A phenylalanine in a loop of the target, a LysM repeat from Eubacteriales, lies amid the side chains of a 77-residue minibinder. All structures and outcomes described here come from computed models of the interface, not from measurement.

Target sequence: MDYVIQAGDTLSIIAARFGTTVEDIIRANPILQTQAFIFPGQIIHIPLPGKAPIPRAALYIVQPGETLNSIALKFNVQYGSLLQANPQIGDPNLIYPGQIIAIPLPLGTVTPAPDPVPFPPLDPFLK

Starting binder sequence: SRRERLIDRHVRKAADFLGVDEERARELMEELYDIMGPEEFSGISFIPREDLSPEEKYRLFMRMLEELRRRKRRRRR

In silico complex, binder last:
Amino acid sequence: MDYVIQAGDTLSIIAARFGTTVEDIIRANPILQTQAFIFPGQIIHIPLPGKAPIPRAALYIVQPGETLNSIALKFNVQYGSLLQANPQIGDPNLIYPGQIIAIPLPLGTVTPAPDPVPFPPLDPFLK
Amino acid sequence: SRRERLIDRHVRKAADFLGVDEERARELMEELYDIMGPEEFSGISFIPREDLSPEEKYRLFMRMLEELRRRKRRRRR
């Protein structure tokens, strides 16, 4: 499960919230081995103990004008797979800008998530 | 000021993380604040790396700071 860092988060807080460890979070996110700090808006993967392995998925912040179909095309993933990764979406036509959705990334087809910068751009919607 | 309060909140943690005195940590936090702005800066959190020495953490921080400087220059206005 991927998670968007919020203001006030630390890896310790996130680890406690999701029932995992800081070490497991770092292991699941090799880019954190090259960073000194995390920041709001950064996307990290949360390994969930006791659950079936979740396929690699990135959390994505819905942009203005996007639909689940356009997002599926953008990331070259099946629409049905996108829906299955997001059981919290009750109506696929009612997504909104700033909503966080999971993008299932199939093994062997690593489409780059939005540019993996040291800090993702802040979501303007949060303002 | 808000700038001073936000920087003060991070100086002790930065000094401890980087293995430097508080004056040096303040210099680094002031620069980071100026690059990131108050909203992003207020929410940073150092990654605990018990496998790294303070010197290694310092190098990671400086490398990340240089990358941020480089990216700000490309998006400067």
């Amino acid at each position: 499960m991927d998670y968007v860092i919020q203001a006030g988060d630390t890896l310790s807080i996130i680890a406690a919230r999701f029932g995992t460890t800081v070490e497991d979070i770092i292991r699941a996110n090799p880019i954190l081995q090259t960073q000194a700090f995390i920041f709001p808006g950064q996307i990290i993967h949360i390994p969930l103990p006791g659950k079936a392995p979740i396929p690699r998925a990135a959390l994505y912040i819905v942009q203005p004008g996007e639909t689940l179909n356009s997002i599926a095309l953008k990331f070259n993933v099946q629409y049905g797979s996108l829906l299955q990764a997001n059981p919290q979406i009750g109506d696929p036509n009612l997504i909104y800008p700033g909503q966080i959705i999971a993008i299932p990334l199939p093994l062997g087809t690593v489409t780059p998530a939005p540019d993996p910068v040291p800090f993702p751009p802040l979501d303007p919607f949060l303002k | 000021s808000r700038r001073e309060r936000l920087i003060d909140r991070h100086v002790r943690k930065a000094a401890d993380f980087l293995g430097v005195d508080e004056e040096r940590a303040r210099e680094l936090m002031e620069e980071l604040y100026d690059i990131m702005g108050p909203e992003e800066f207020s929410g940073i959190s150092f990654i605990p790396r018990e496998d790294l020495s303070p010197e290694e953490k310092y190098r990671l921080f400086m490398r990340m700071l240089e990358e941020l400087r480089r990216r700000k220059r490309r998006r400067r206005r």

That phenylalanine, F37, belongs to the target's Q35–P40 loop, and the site extends to target D9, T10 and the helical residues L11, V22, I26 and L32–T34. Binder residues 44–49 form a loop that runs along it, with backbone hydrogen bonds from S45 to target I38 and from I47 to target A36. Binder helices 1, 2 and 4 add side chains around A36 and F37. Each round alters one binder residue in the current lead, initially the starting design.

Scoring of S45H against the target places it below the starting design. In the binder loop, serine rests against target T10 and I38, whereas the histidine variant cannot be positioned reliably. The ring may fit poorly beside the paired backbones.

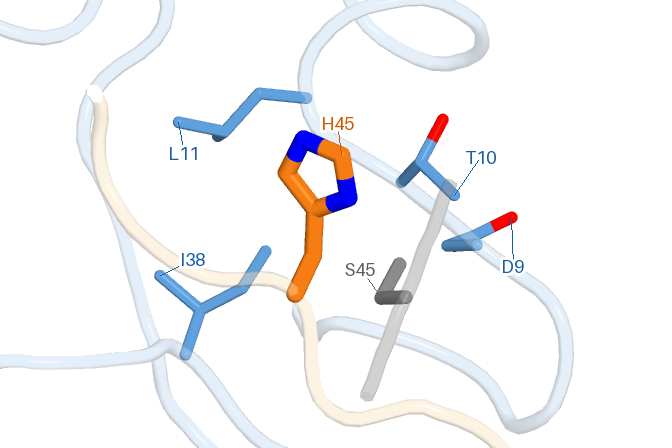
S45H near target D9, T10, L11 and I38, with the old side chain gray, the new one orange and target residues blue. Each close-up shows one of several predicted models, with close polar atoms joined by dashes; the text counts only contacts that most of the models share.

In the model, E67R appears to improve binding, and it is carried forward. The glutamate on helix 4 has no lasting target contact, while arginine just reaches target T34 and Q35. Its longer, positively charged side chain may suit their polar groups, though such light contact is only a partial explanation.

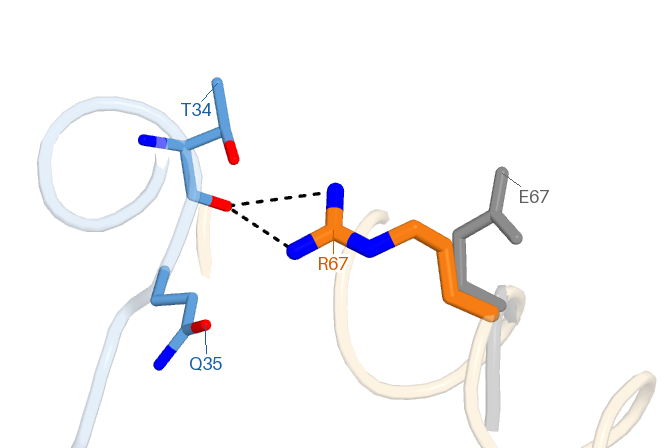
E67R near target T34 and Q35.

Swapping in I44M gives a binder predicted to be weaker than the current lead. Both residues contact target F37 from the binder loop, but with methionine, binder S45 leaves target I38 and hydrogen-bonds to the backbone of target D9, and binder F46 loses F37. The flexible, unbranched chain may hold the loop less well.

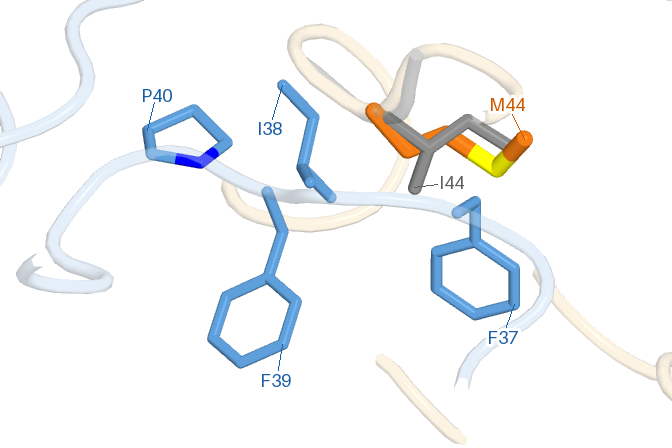
I44M near target F37, I38, F39 and P40.

F17Q scores below the current lead in the prediction. The phenylalanine on helix 1 lies against target A36, a contact glutamine does not maintain. The pose shifts, bringing binder P48 against target L11. A polar amide is probably a poor replacement in this nonpolar setting.

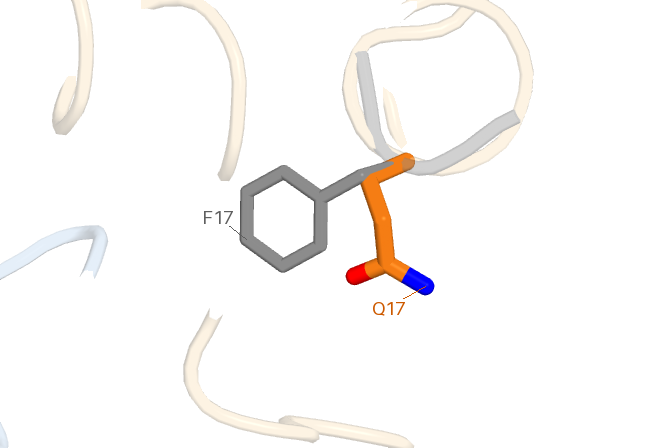
F17Q, with no target residue close enough to be drawn.

P48L appears to leave the modelled binder far worse at binding. Proline in the binder loop sits against target V22, while leucine loses that contact and only grazes target S12. Proline's compact ring and restricted backbone likely both help to seat the loop.

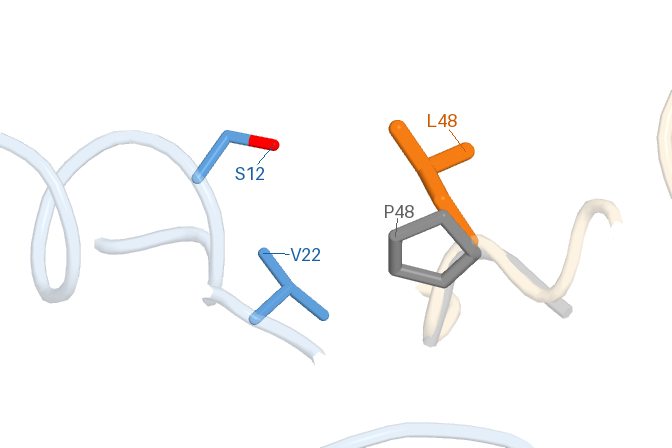
P48L near target S12 and V22.

With E40K, the binder is expected to bind much like the current lead, which is retained. Glutamate on helix 3 brushes target F39 and P40, and lysine only P40. Charge seems to matter little at this nonpolar edge.

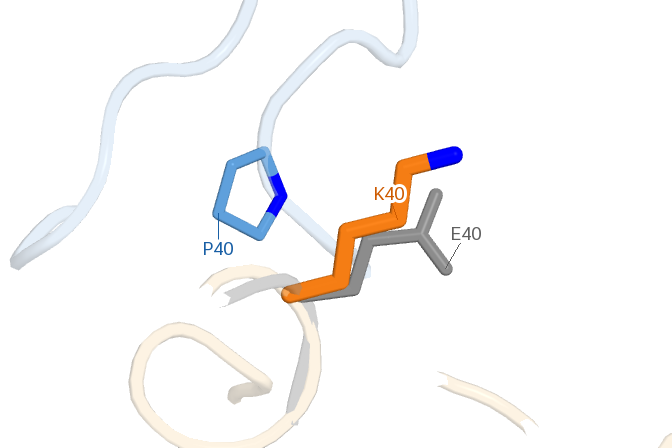
E40K near target P40.

The calculation places G43M far below the current lead. The glycine on helix 3 lightly contacts target I38, F39 and P40, and no dependable pose emerges with methionine. Such a close approach probably leaves no room for a long side chain.

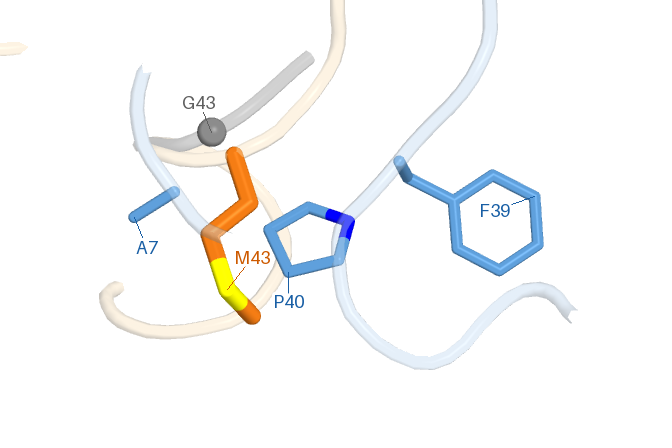
G43M laid onto the earlier pose, near target A7, F39 and P40.

In the model, M64Q makes the binder better at binding, and it joins E67R in the current lead. Methionine on helix 4 contacts target Q35, A36, F37 and F39. Glutamine still lies against Q35 and F37 and adds hydrogen bonds to the backbone of A36 and F37. Satisfying these polar groups apparently outweighs the lost nonpolar contact.

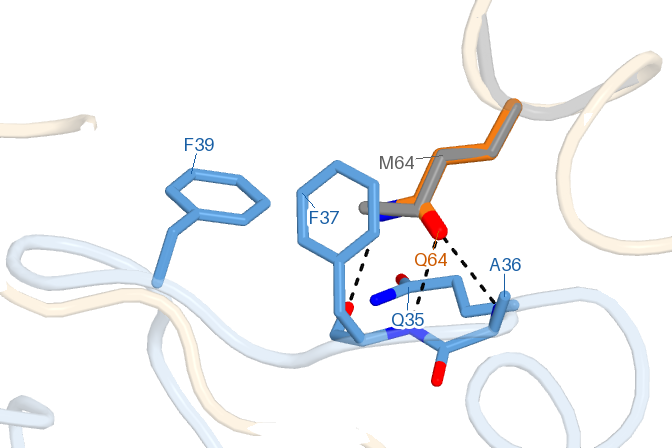
M64Q near target Q35, A36, F37 and F39.

Introducing I47K yields a far weaker binder by prediction. Isoleucine reaches from the binder loop into a largely hydrophobic pocket formed by target L11, I26, L32 and Q35–I38. The lysine variant has no reliable placement, consistent with losing that fit and with the cost of burying a charge.

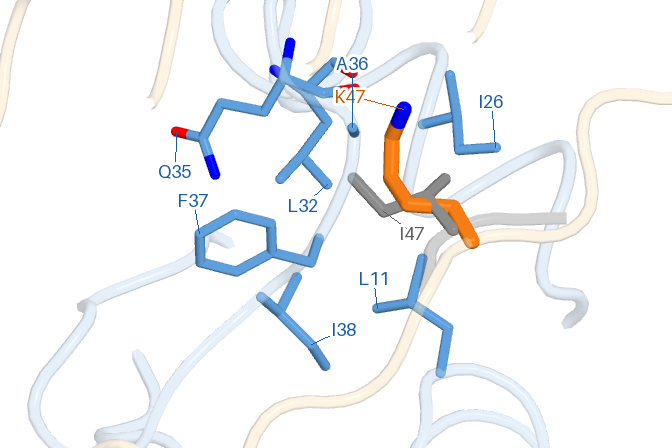
I47K laid onto the earlier pose, near target L11, I26, L32 and Q35–I38.

F61K is computed to fall far below the current lead. The phenylalanine on helix 4 covers target A36 and F37, and with lysine the binder's position becomes uncertain. A charged, flexible chain presumably cannot replace the ring against these nonpolar residues.

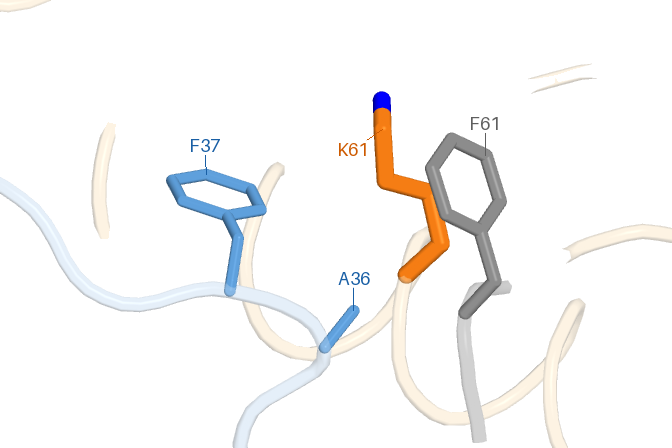
F61K near target A36 and F37.

S45G appears to make the modelled binder far worse at binding. Glycine keeps the backbone hydrogen bond to target I38 but loses serine's packing against T10 and I38. Backbone pairing alone therefore seems insufficient, and glycine may also loosen the loop.

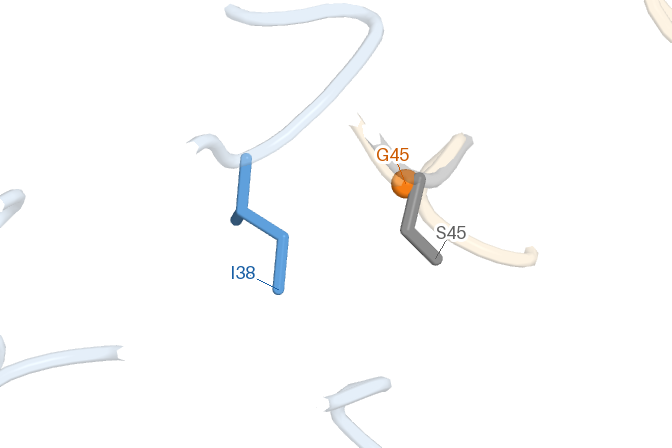
S45G near target I38.

With I44F, predicted binding is weaker than in the current lead. Phenylalanine retains target F37 and also reaches F39, but binder S45 again trades its packing on target I38 for a hydrogen bond to the D9 backbone. The added contact may come at the expense of the loop's fit.

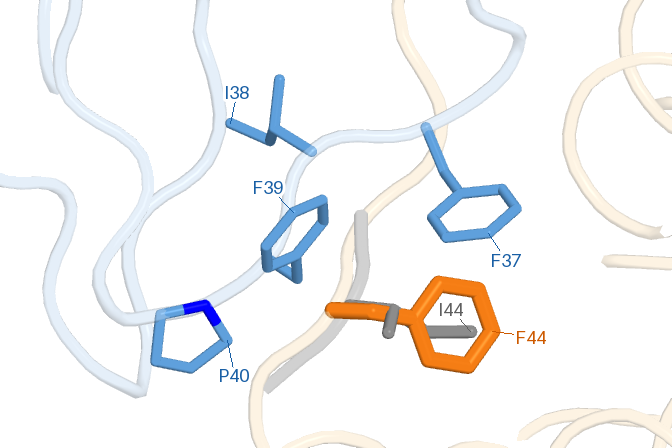
I44F near target F37, I38, F39 and P40.

Computed scoring puts F17I about level with the current lead, and it is not adopted. Isoleucine loses the contact with target A36, while binder L68 gains one with target F37. Since glutamine also loses A36 and fares worse, hydrophobic character here may matter beyond that direct contact.

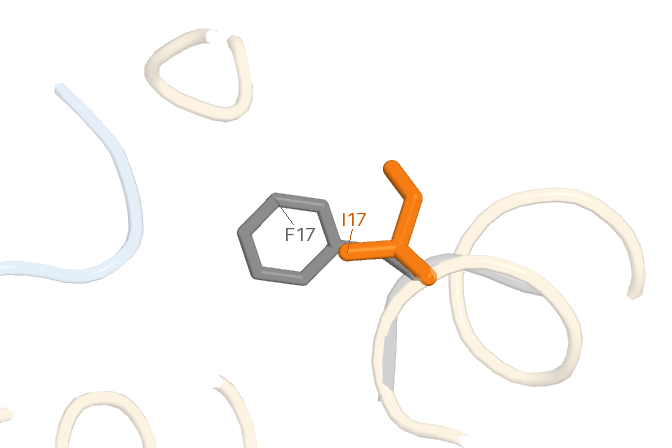
F17I, with no target residue close enough to be drawn.

In the model, S45F leaves the binder worse at binding. Phenylalanine preserves serine's contacts with target T10 and I38, including the backbone hydrogen bond. Binder R49 also gains a hydrogen bond to the target Q33 backbone, and binder L68 meets target F37. These contacts do not explain the decline.

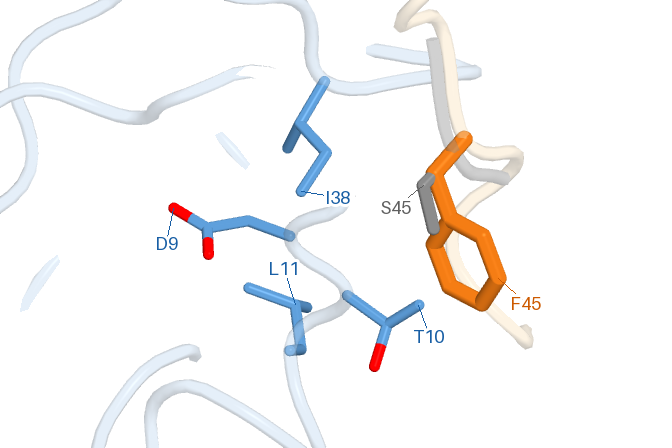
S45F near target D9, T10, L11 and I38.

Swapping in I44L produces a binder expected to be weaker. Leucine meets target F37 as isoleucine does, so the contacts offer no explanation. Methionine, phenylalanine and leucine all lack isoleucine's branch next to the backbone, which may help shape this loop.

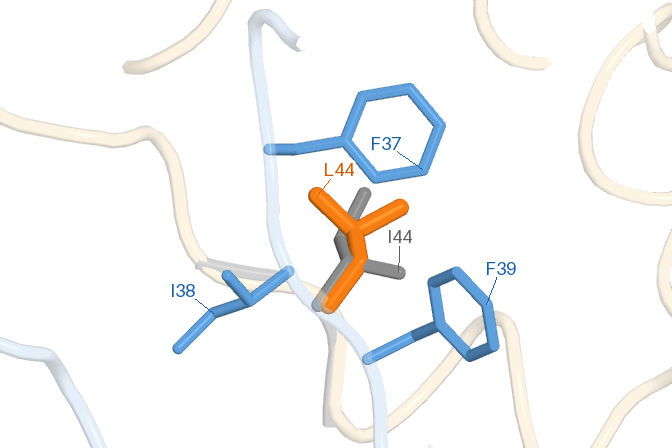
I44L near target F37, I38 and F39.

The prediction ranks I47A far below the current lead. Alanine is too short to span the pocket lined by target L11, I26 and L32, and the complex cannot be modelled with confidence. Together with lysine, this suggests that the pocket needs nonpolar bulk, and that removing charge is not enough.

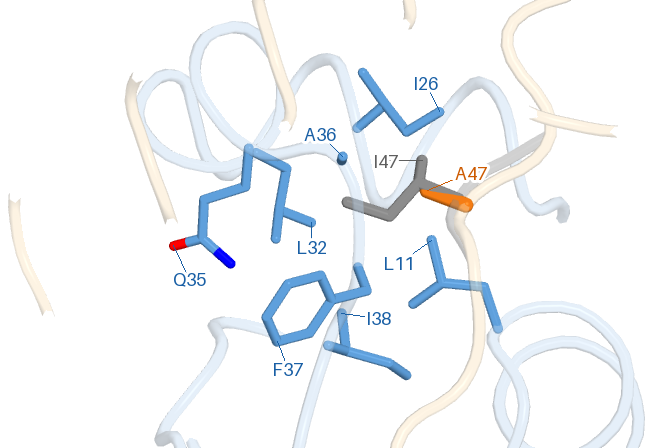
I47A laid onto the earlier pose, near target L11, I26, L32 and Q35–I38.

F17W appears to improve binding in the model and is kept. Tryptophan maintains the contact with target A36, while binder F46 now meets A36 and binder L68 meets target F37. The larger ring may settle neighbouring side chains around the target loop. The L68 contact also appears with F17I and S45F, so it is unlikely to explain the gain alone.

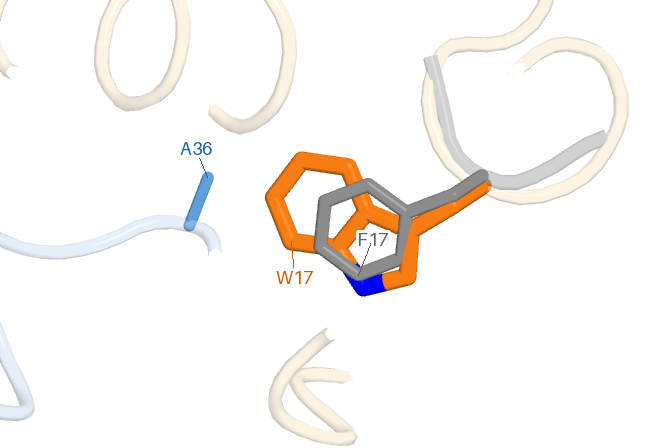
F17W near target A36.

The best design overall is F17W/M64Q/E67R, predicted to bind far better than the starting design, with a confidently modelled interface in which binder R67 hydrogen-bonds to the backbone of target T34.

Final binder sequence: SRRERLIDRHVRKAADWLGVDEERARELMEELYDIMGPEEFSGISFIPREDLSPEEKYRLFMRQLERLRRRKRRRRR

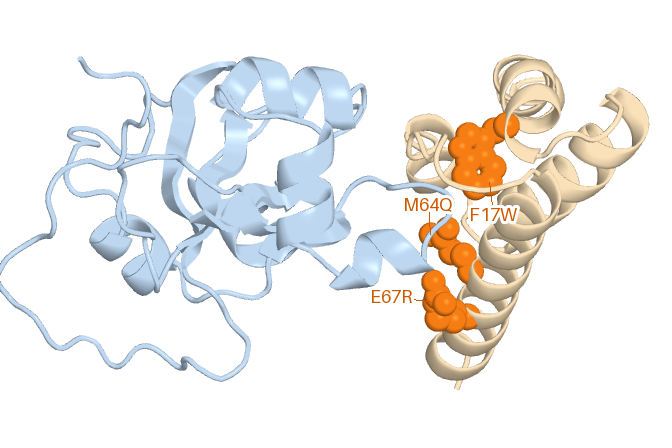
The final complex, with the target pale blue, the binder pale orange and the F17W/M64Q/E67R side chains as orange spheres.

For this target, the predictions favor a binder loop that pairs with the backbone of target A36 and I38 and places a bulky aliphatic side chain, I47, in the pocket at target L11, I26 and L32. The loop prefers isoleucine at 44, serine at 45 and proline at 48, and nearby position 43 does far better as glycine than as methionine. Target A36 and F37 call for hydrophobic cover, with phenylalanine at binder position 61 and a large nonpolar residue, best of those tried tryptophan, at 17. Polar side chains are favored where they can reach the target backbone, as binder Q64 does at A36 and F37 and binder R67 at T34, while position 40 tolerates either charge. The models argue against lysine at 47 or 61, glutamine at 17, shrinking 47, and either removing the side chain at 45 or replacing it with a ring.